# Substitutions in a nanobody against a PDZ domain

The target is a PDZ domain-containing protein from a deuterostome, and the sequence shown may be just one domain of it.

Target sequence: MDSFKVVLEGPAPWGFRLQGGKDFNVPLSISRLTPGGKAAQAGVSVGDWVLSIDGENAGGLTHIEAQNKIRACGERLSLGLSRAQPPQSKPQKLH

The binder is a nanobody (VHH) of 116 residues.

Starting sequence: QVQLQESGGGLVQPGGSLRLSCAASGDIRKFYFLGWYRQSPGKQRELVATINSEGGTNHVYSVKGRFTISRENAKNAWYLQMNSLKPEDTGVYYCHALSKSGSVSWGQGTQVTVSS

Numbering runs sequentially along each chain and follows no antibody scheme. All structures and effects on binding come from computer prediction, not from measurement.

The site on the target includes an exposed stretch from K22 to P27, a hydrophobic strand surface at W49 and L51, a loop around N57 and G59, and the segment from A84 to P87. At the start, the nanobody's CDR2 faces target N25 and V26, and its CDR1 touches both that stretch and the G59 loop. CDR3 and nearby framework residues cover target W49 and L51.

Each variant is compared with the parent sequence, meaning the best design up to that point.

## N to Q at position 52 and G to N at position 102

Binder N52, in CDR2, hydrogen bonds to target N25, while G102, in CDR3, only grazes target L51 and N57. With both substitutions, predicted affinity increases, and this variant becomes the parent sequence.

Q52 keeps the bond to target N25, rests against that residue and also bonds to the backbone of target K22. N102 fills space beside target L51 and N57, though binder Y37 loses a hydrogen bond to target W49. Extra reach plausibly helps at both positions, but their contributions cannot be separated.

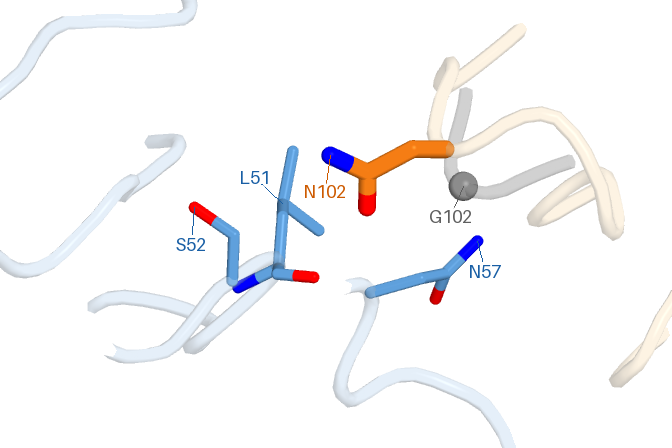
G to N at position 102 near target L51, S52 and N57, with the old residue in gray, the new in orange and the target's residues in blue. These views use one predicted model apiece and draw its polar contacts as dashes; the text counts only contacts that most of the models share.

## N to T at position 58 and N to V at position 102

In CDR2, N58 bonds to the backbone of target F24 and touches target N25 and V26. Binder N102 lies against target L51 and N57. Computed binding goes down, so the parent sequence stays.

T58 keeps the backbone bond but no longer touches target N25, and binder W106 loses contact with target A84. V102 retains the same neighbours but lacks a polar group. Either substitution could be responsible.

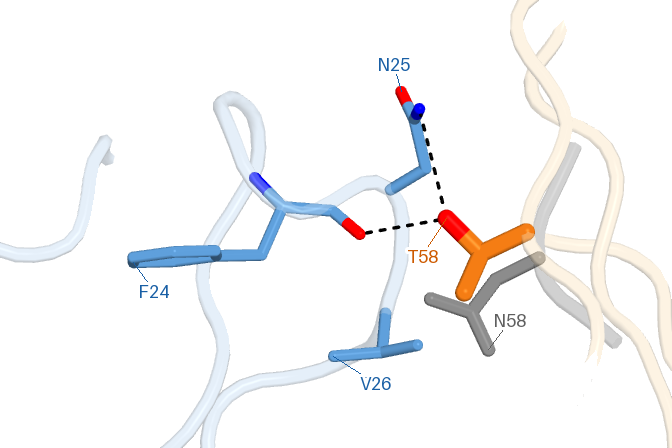
N to T at position 58, with target F24, N25 and V26.

## Q to L at position 52

Binder Q52 hydrogen bonds to target N25 and the backbone of target K22. With leucine, predicted binding is far weaker, and the variant is dropped.

The model cannot place this nanobody reliably. Leucine is similar in size to glutamine but its side chain cannot hydrogen bond, which suggests that the amide is what matters here.

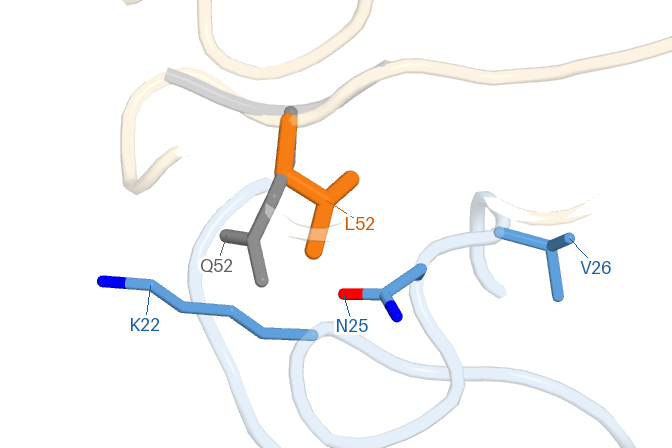
Q to L at position 52, laid onto the parent's pose, with target K22, N25 and V26.

## F to A at position 33

F33, in CDR1, lies across target N25, V26 and P27. Predicted affinity decreases sharply, and phenylalanine stays.

No dependable binding position emerges. Cutting the ring back to a methyl group probably leaves a gap over this part of the target.

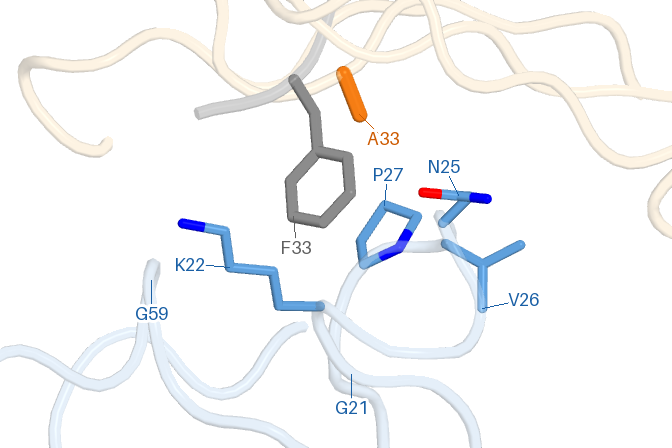
F to A at position 33, with target residues including N25, V26 and P27.

## K to R at position 100 and N to R at position 102

In CDR3, K100 bonds through its backbone to target N57, and N102 touches target L51 and N57. Computed binding goes down steeply, and neither substitution is kept.

The arrangement of the complex becomes uncertain. Two bulky, charged arginines may crowd this loop, although the pair does not reveal which is at fault.

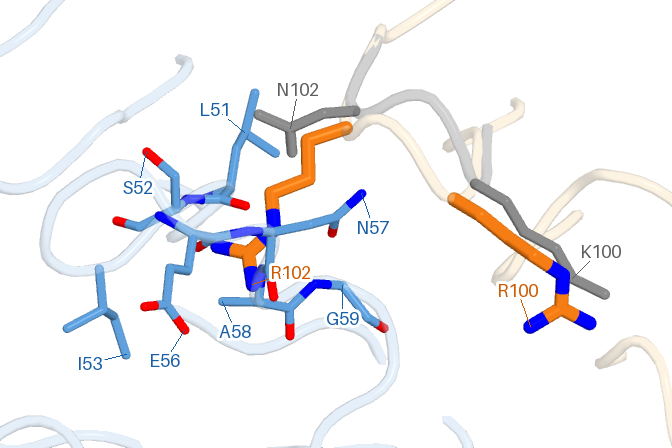
The arginine substitutions at positions 100 and 102, laid onto the parent's pose, with target residues including L51, E56 and N57.

## N to W at position 58

Binder N58 bonds to the backbone of target F24 and contacts target N25 and V26. Predicted binding is stronger with tryptophan, and W58 joins the parent sequence.

W58 gives up the hydrogen bond but still covers target N25 and V26, where its broad ring may bury more surface. Farther away, binder Y37 gains contact with target A84, and binder R45 meets and bonds to target Q85. Some of the benefit may therefore come from a shift in how the nanobody sits.

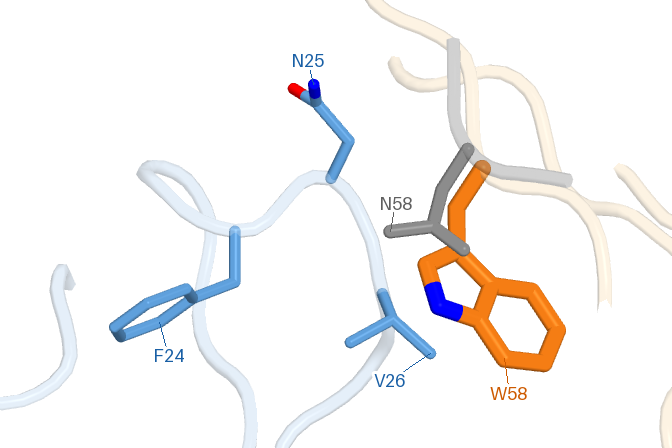
N to W at position 58, with target F24, N25 and V26.

## L to N at position 98

L98, in CDR3, nestles among target P27, W49 and L51. This substitution brings a large decrease in predicted affinity and is discarded.

The model finds no convincing fit. Asparagine would put a polar amide among nonpolar side chains, likely shedding its water without finding hydrogen-bond partners in return.

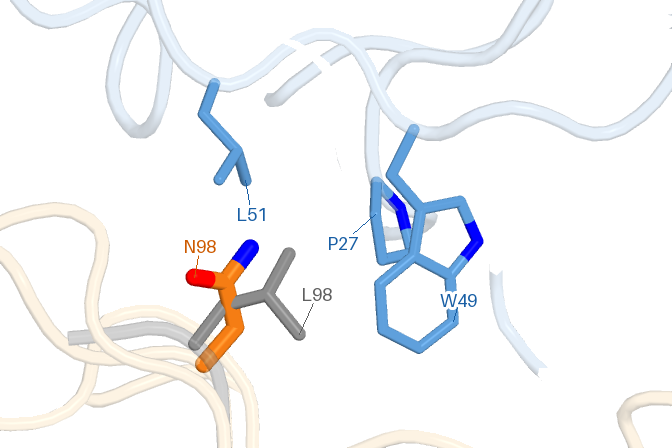
L to N at position 98, with target P27, W49 and L51.

## E to D at position 54 and W to Y at position 58

In CDR2, E54 forms a salt bridge with target K22, and W58 covers target N25 and V26. Predicted binding is weaker, leaving the parent sequence unchanged.

The shorter D54 hardly reaches the lysine, while Y58 keeps the same neighbours. Binder N102 gains a bond to the backbone of target L51, but binder R45 loses its bond to target Q85, and binder L98 leaves target P27 and W49. The missing salt bridge is a plausible cause, though the smaller ring may contribute.

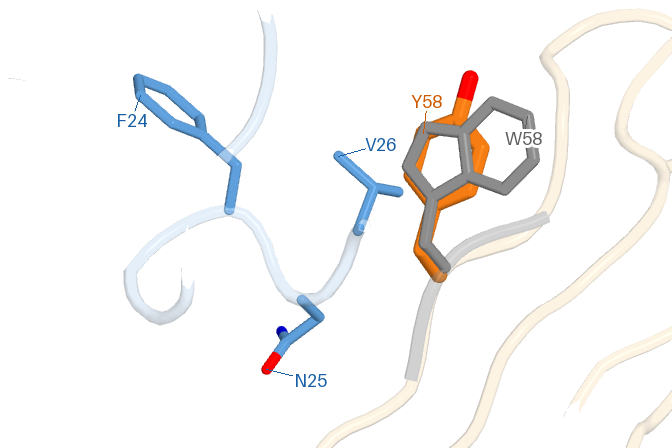
W to Y at position 58, with target F24, N25 and V26.

## G to H at position 56

G56, in CDR2, only brushes target N25. Computed binding goes down with histidine, so glycine remains.

H56 makes no firmer contact. Binder Q52 gains a bond to target K22, but the backbone of binder T57 loses one to target N25. Glycine may allow a loop shape that histidine disturbs.

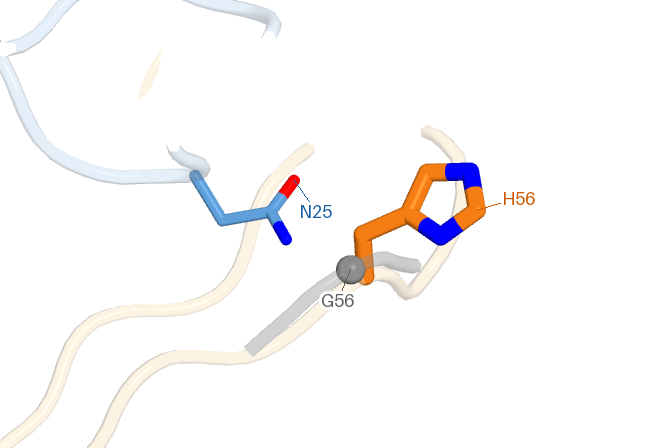
G to H at position 56, with target N25.

## K to Y at position 100

Binder K100 engages target N57 through a backbone hydrogen bond. Predicted affinity increases, and Y100 is carried into the parent sequence.

That bond persists, and binder S99 adds its own backbone bond to target N57. Meanwhile, binder Y32 loses contact with target G60, and binder N102 with target L51. The tyrosine ring has no clear target partner, so it may act by adjusting the shape of CDR3.

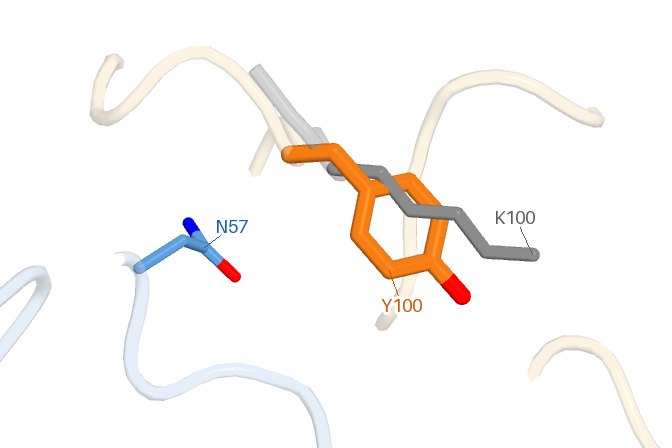
K to Y at position 100, with target N57.

## W to I at position 58 and S to T at position 99

Binder W58 rests on target N25 and V26, and the backbone of binder S99 bonds to target N57. Together these substitutions make predicted binding much weaker, and both are rejected.

The complex has no trustworthy predicted arrangement. Isoleucine removes a broad ring, and threonine's branch could strain CDR3, but neither effect is isolated.

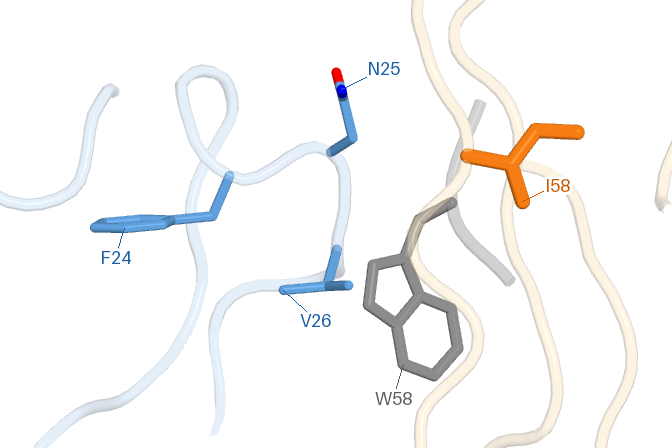
W to I at position 58, with target F24, N25 and V26.

## F to V at position 33

Binder F33 spans target N25, V26 and P27. Computed binding goes down a long way, and the parent sequence stands.

As with alanine, the model cannot settle on a placement. Hydrophobic character alone seems insufficient, and the ring's size and flat shape probably matter.

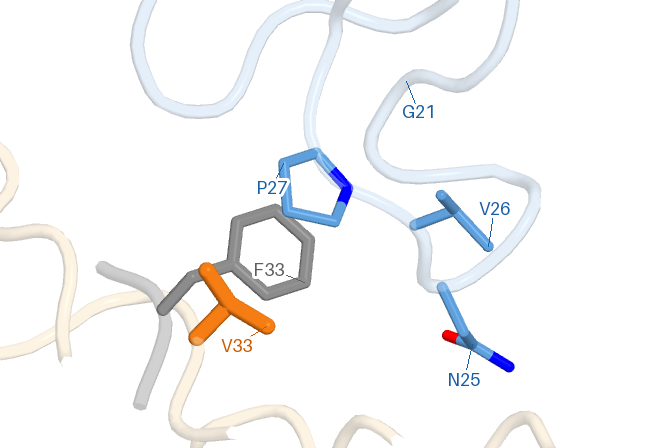
F to V at position 33, with target G21, N25, V26 and P27.

## Y to R at position 100

The backbone of binder Y100 bonds to target N57. With arginine, predicted affinity decreases, so tyrosine is retained.

R100 keeps that bond, but binder S99 loses its own. Binder Y32 again touches target G60, and binder N102 touches target L51, much as with lysine. This reversal supports the idea that tyrosine favors a better loop shape than either long, positive side chain.

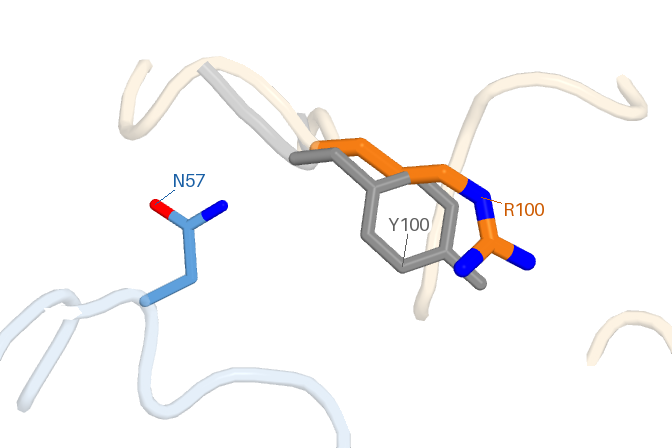
Y to R at position 100, with target N57.

## Y to F at position 32

Y32, in CDR1, sits against target G59. Predicted binding is far weaker without its hydroxyl group, and the substitution is not kept.

F32 touches both target G59 and G60, yet the bonds from binder R45 to target Q85 and from binder S99 to target N57 disappear. The hydroxyl has no evident bonding partner on the target, so the local contacts do not explain so large an effect.

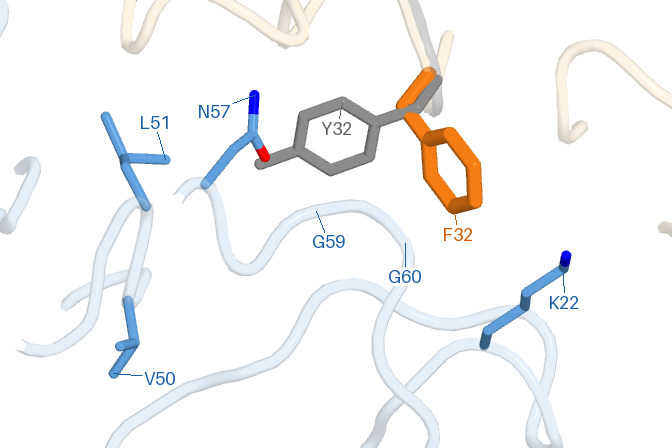
Y to F at position 32, with target residues including N57, G59 and G60.

## E to P at position 54

Binder E54 pairs with the positive charge of target K22. Proline causes a large drop in computed binding, and the variant is set aside.

Its position on the target is uncertain. Proline removes the charge and restricts the backbone, and either change could upset CDR2.

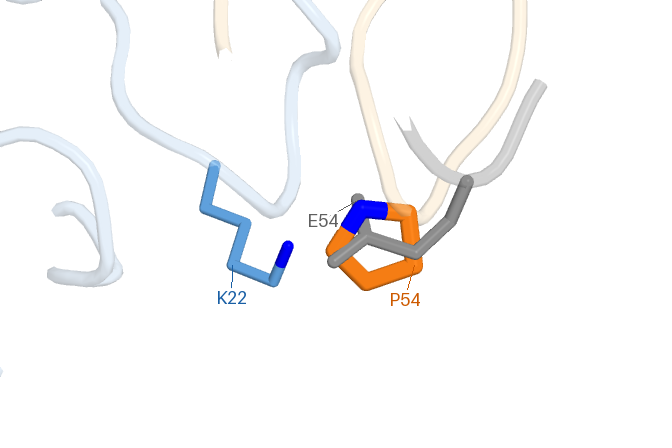
E to P at position 54, laid onto the parent's pose, with target K22.

## H to D at position 96 and L to I at position 98

Both CDR3 residues contact target W49, and L98 also touches target P27 and L51. Predicted affinity decreases greatly, so neither substitution goes forward.

D96 still meets target W49, while I98 loses target L51. Binder Y37 shifts toward target W49, giving up its bond to the A84 backbone and its contact with P86. Binder N102 regains target L51, but binder R45 loses its bond to target Q85. A negative charge beside a nonpolar surface, altered branching, or both may be to blame.

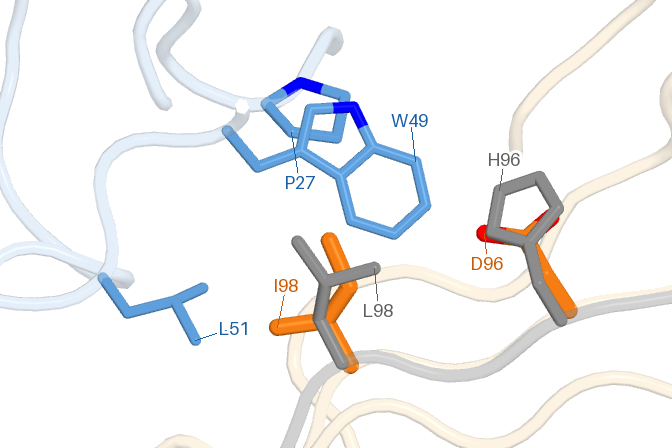
H to D at position 96 and L to I at position 98, with target P27, W49 and L51.

## E to L at position 54

Here the residue forming the salt bridge to target K22 becomes nonpolar. Computed binding goes down sharply, and glutamate stays.

L54 makes no consistent target contact. Binder Y37 and R45 also rearrange, toward target W49 and A84 respectively, losing their earlier hydrogen bonds. Taken with the aspartate and proline variants, this suggests that position 54 needs both negative charge and reach.

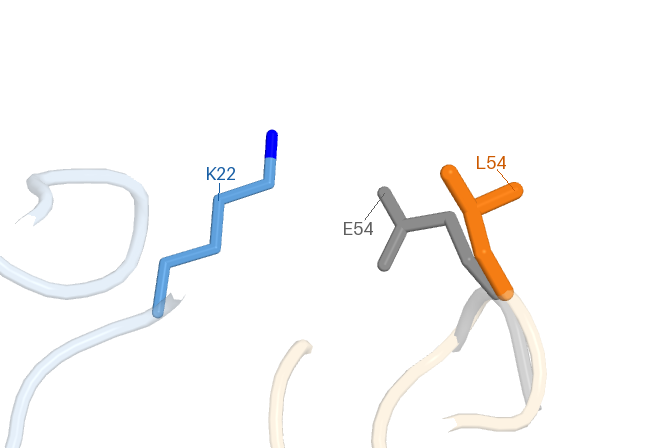
E to L at position 54, with target K22.

## H to Y at position 96

Binder H96 leans against target W49. Predicted binding is weaker with tyrosine, and histidine is kept.

Y96 touches the same tryptophan, and the contacts offer no clear explanation. The larger ring may simply fit less comfortably.

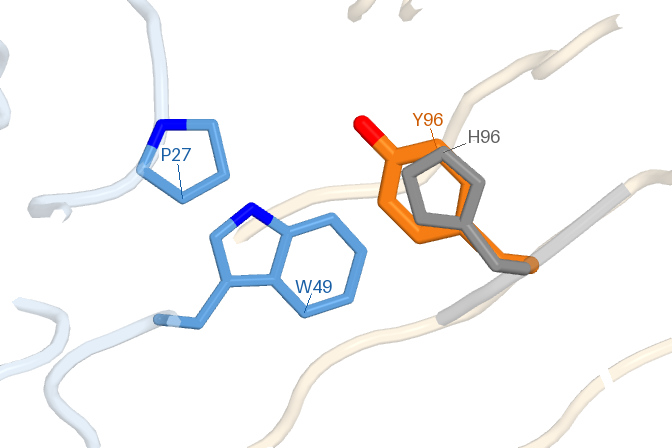
H to Y at position 96, with target P27 and W49.

## The resulting design

The best design carries N to Q at position 52, N to W at position 58, K to Y at position 100 and G to N at position 102. Its predicted binding is far stronger than that of the starting nanobody, and the interface is modelled with confidence.

Final sequence: QVQLQESGGGLVQPGGSLRLSCAASGDIRKFYFLGWYRQSPGKQRELVATIQSEGGTWHVYSVKGRFTISRENAKNAWYLQMNSLKPEDTGVYYCHALSYSNSVSWGQGTQVTVSS

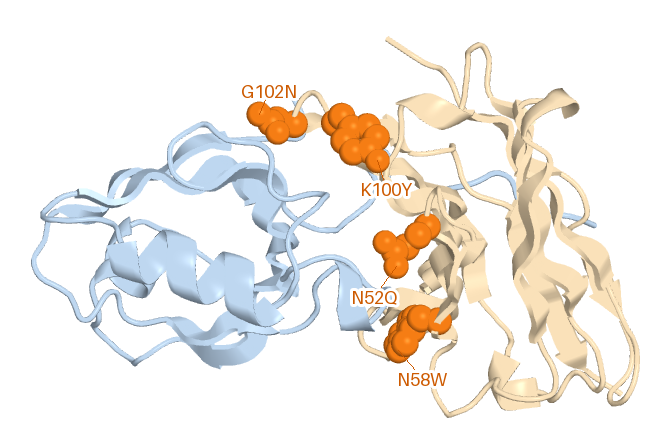
The whole final complex, with the target in pale blue, the binder in pale orange and the side chains that differ from the start as orange spheres.

## What this target wants from a binder

Around target K22 to P27, the predictions favor precise polar contacts alongside large rings. On the binder, that means an amide at position 52 for target N25 and K22, glutamate at 54 for the salt bridge, phenylalanine at 33 and tryptophan at 58. Binder T50 and T57 add hydrogen bonds to target N25, and position 56 does better as glycine than as histidine.

Over target W49 and L51, the predictions favor binder L98 and H96, accompanied by V104 and W106. At target N57, they favor backbone bonds from binder S99 and Y100. N102 also bonds there, although its benefit was never isolated. Binder Y32 rests beside target G59, while framework Y37, R45, Y94 and W106 hold the target's A84 to P87 segment.

The predictions argue against small side chains at binder position 33, leucine at 52, loss of charge at 54, a polar residue at 98 and positive side chains at 100. They also favor keeping the hydroxyl of Y32, a reminder that even a conservative substitution can be costly.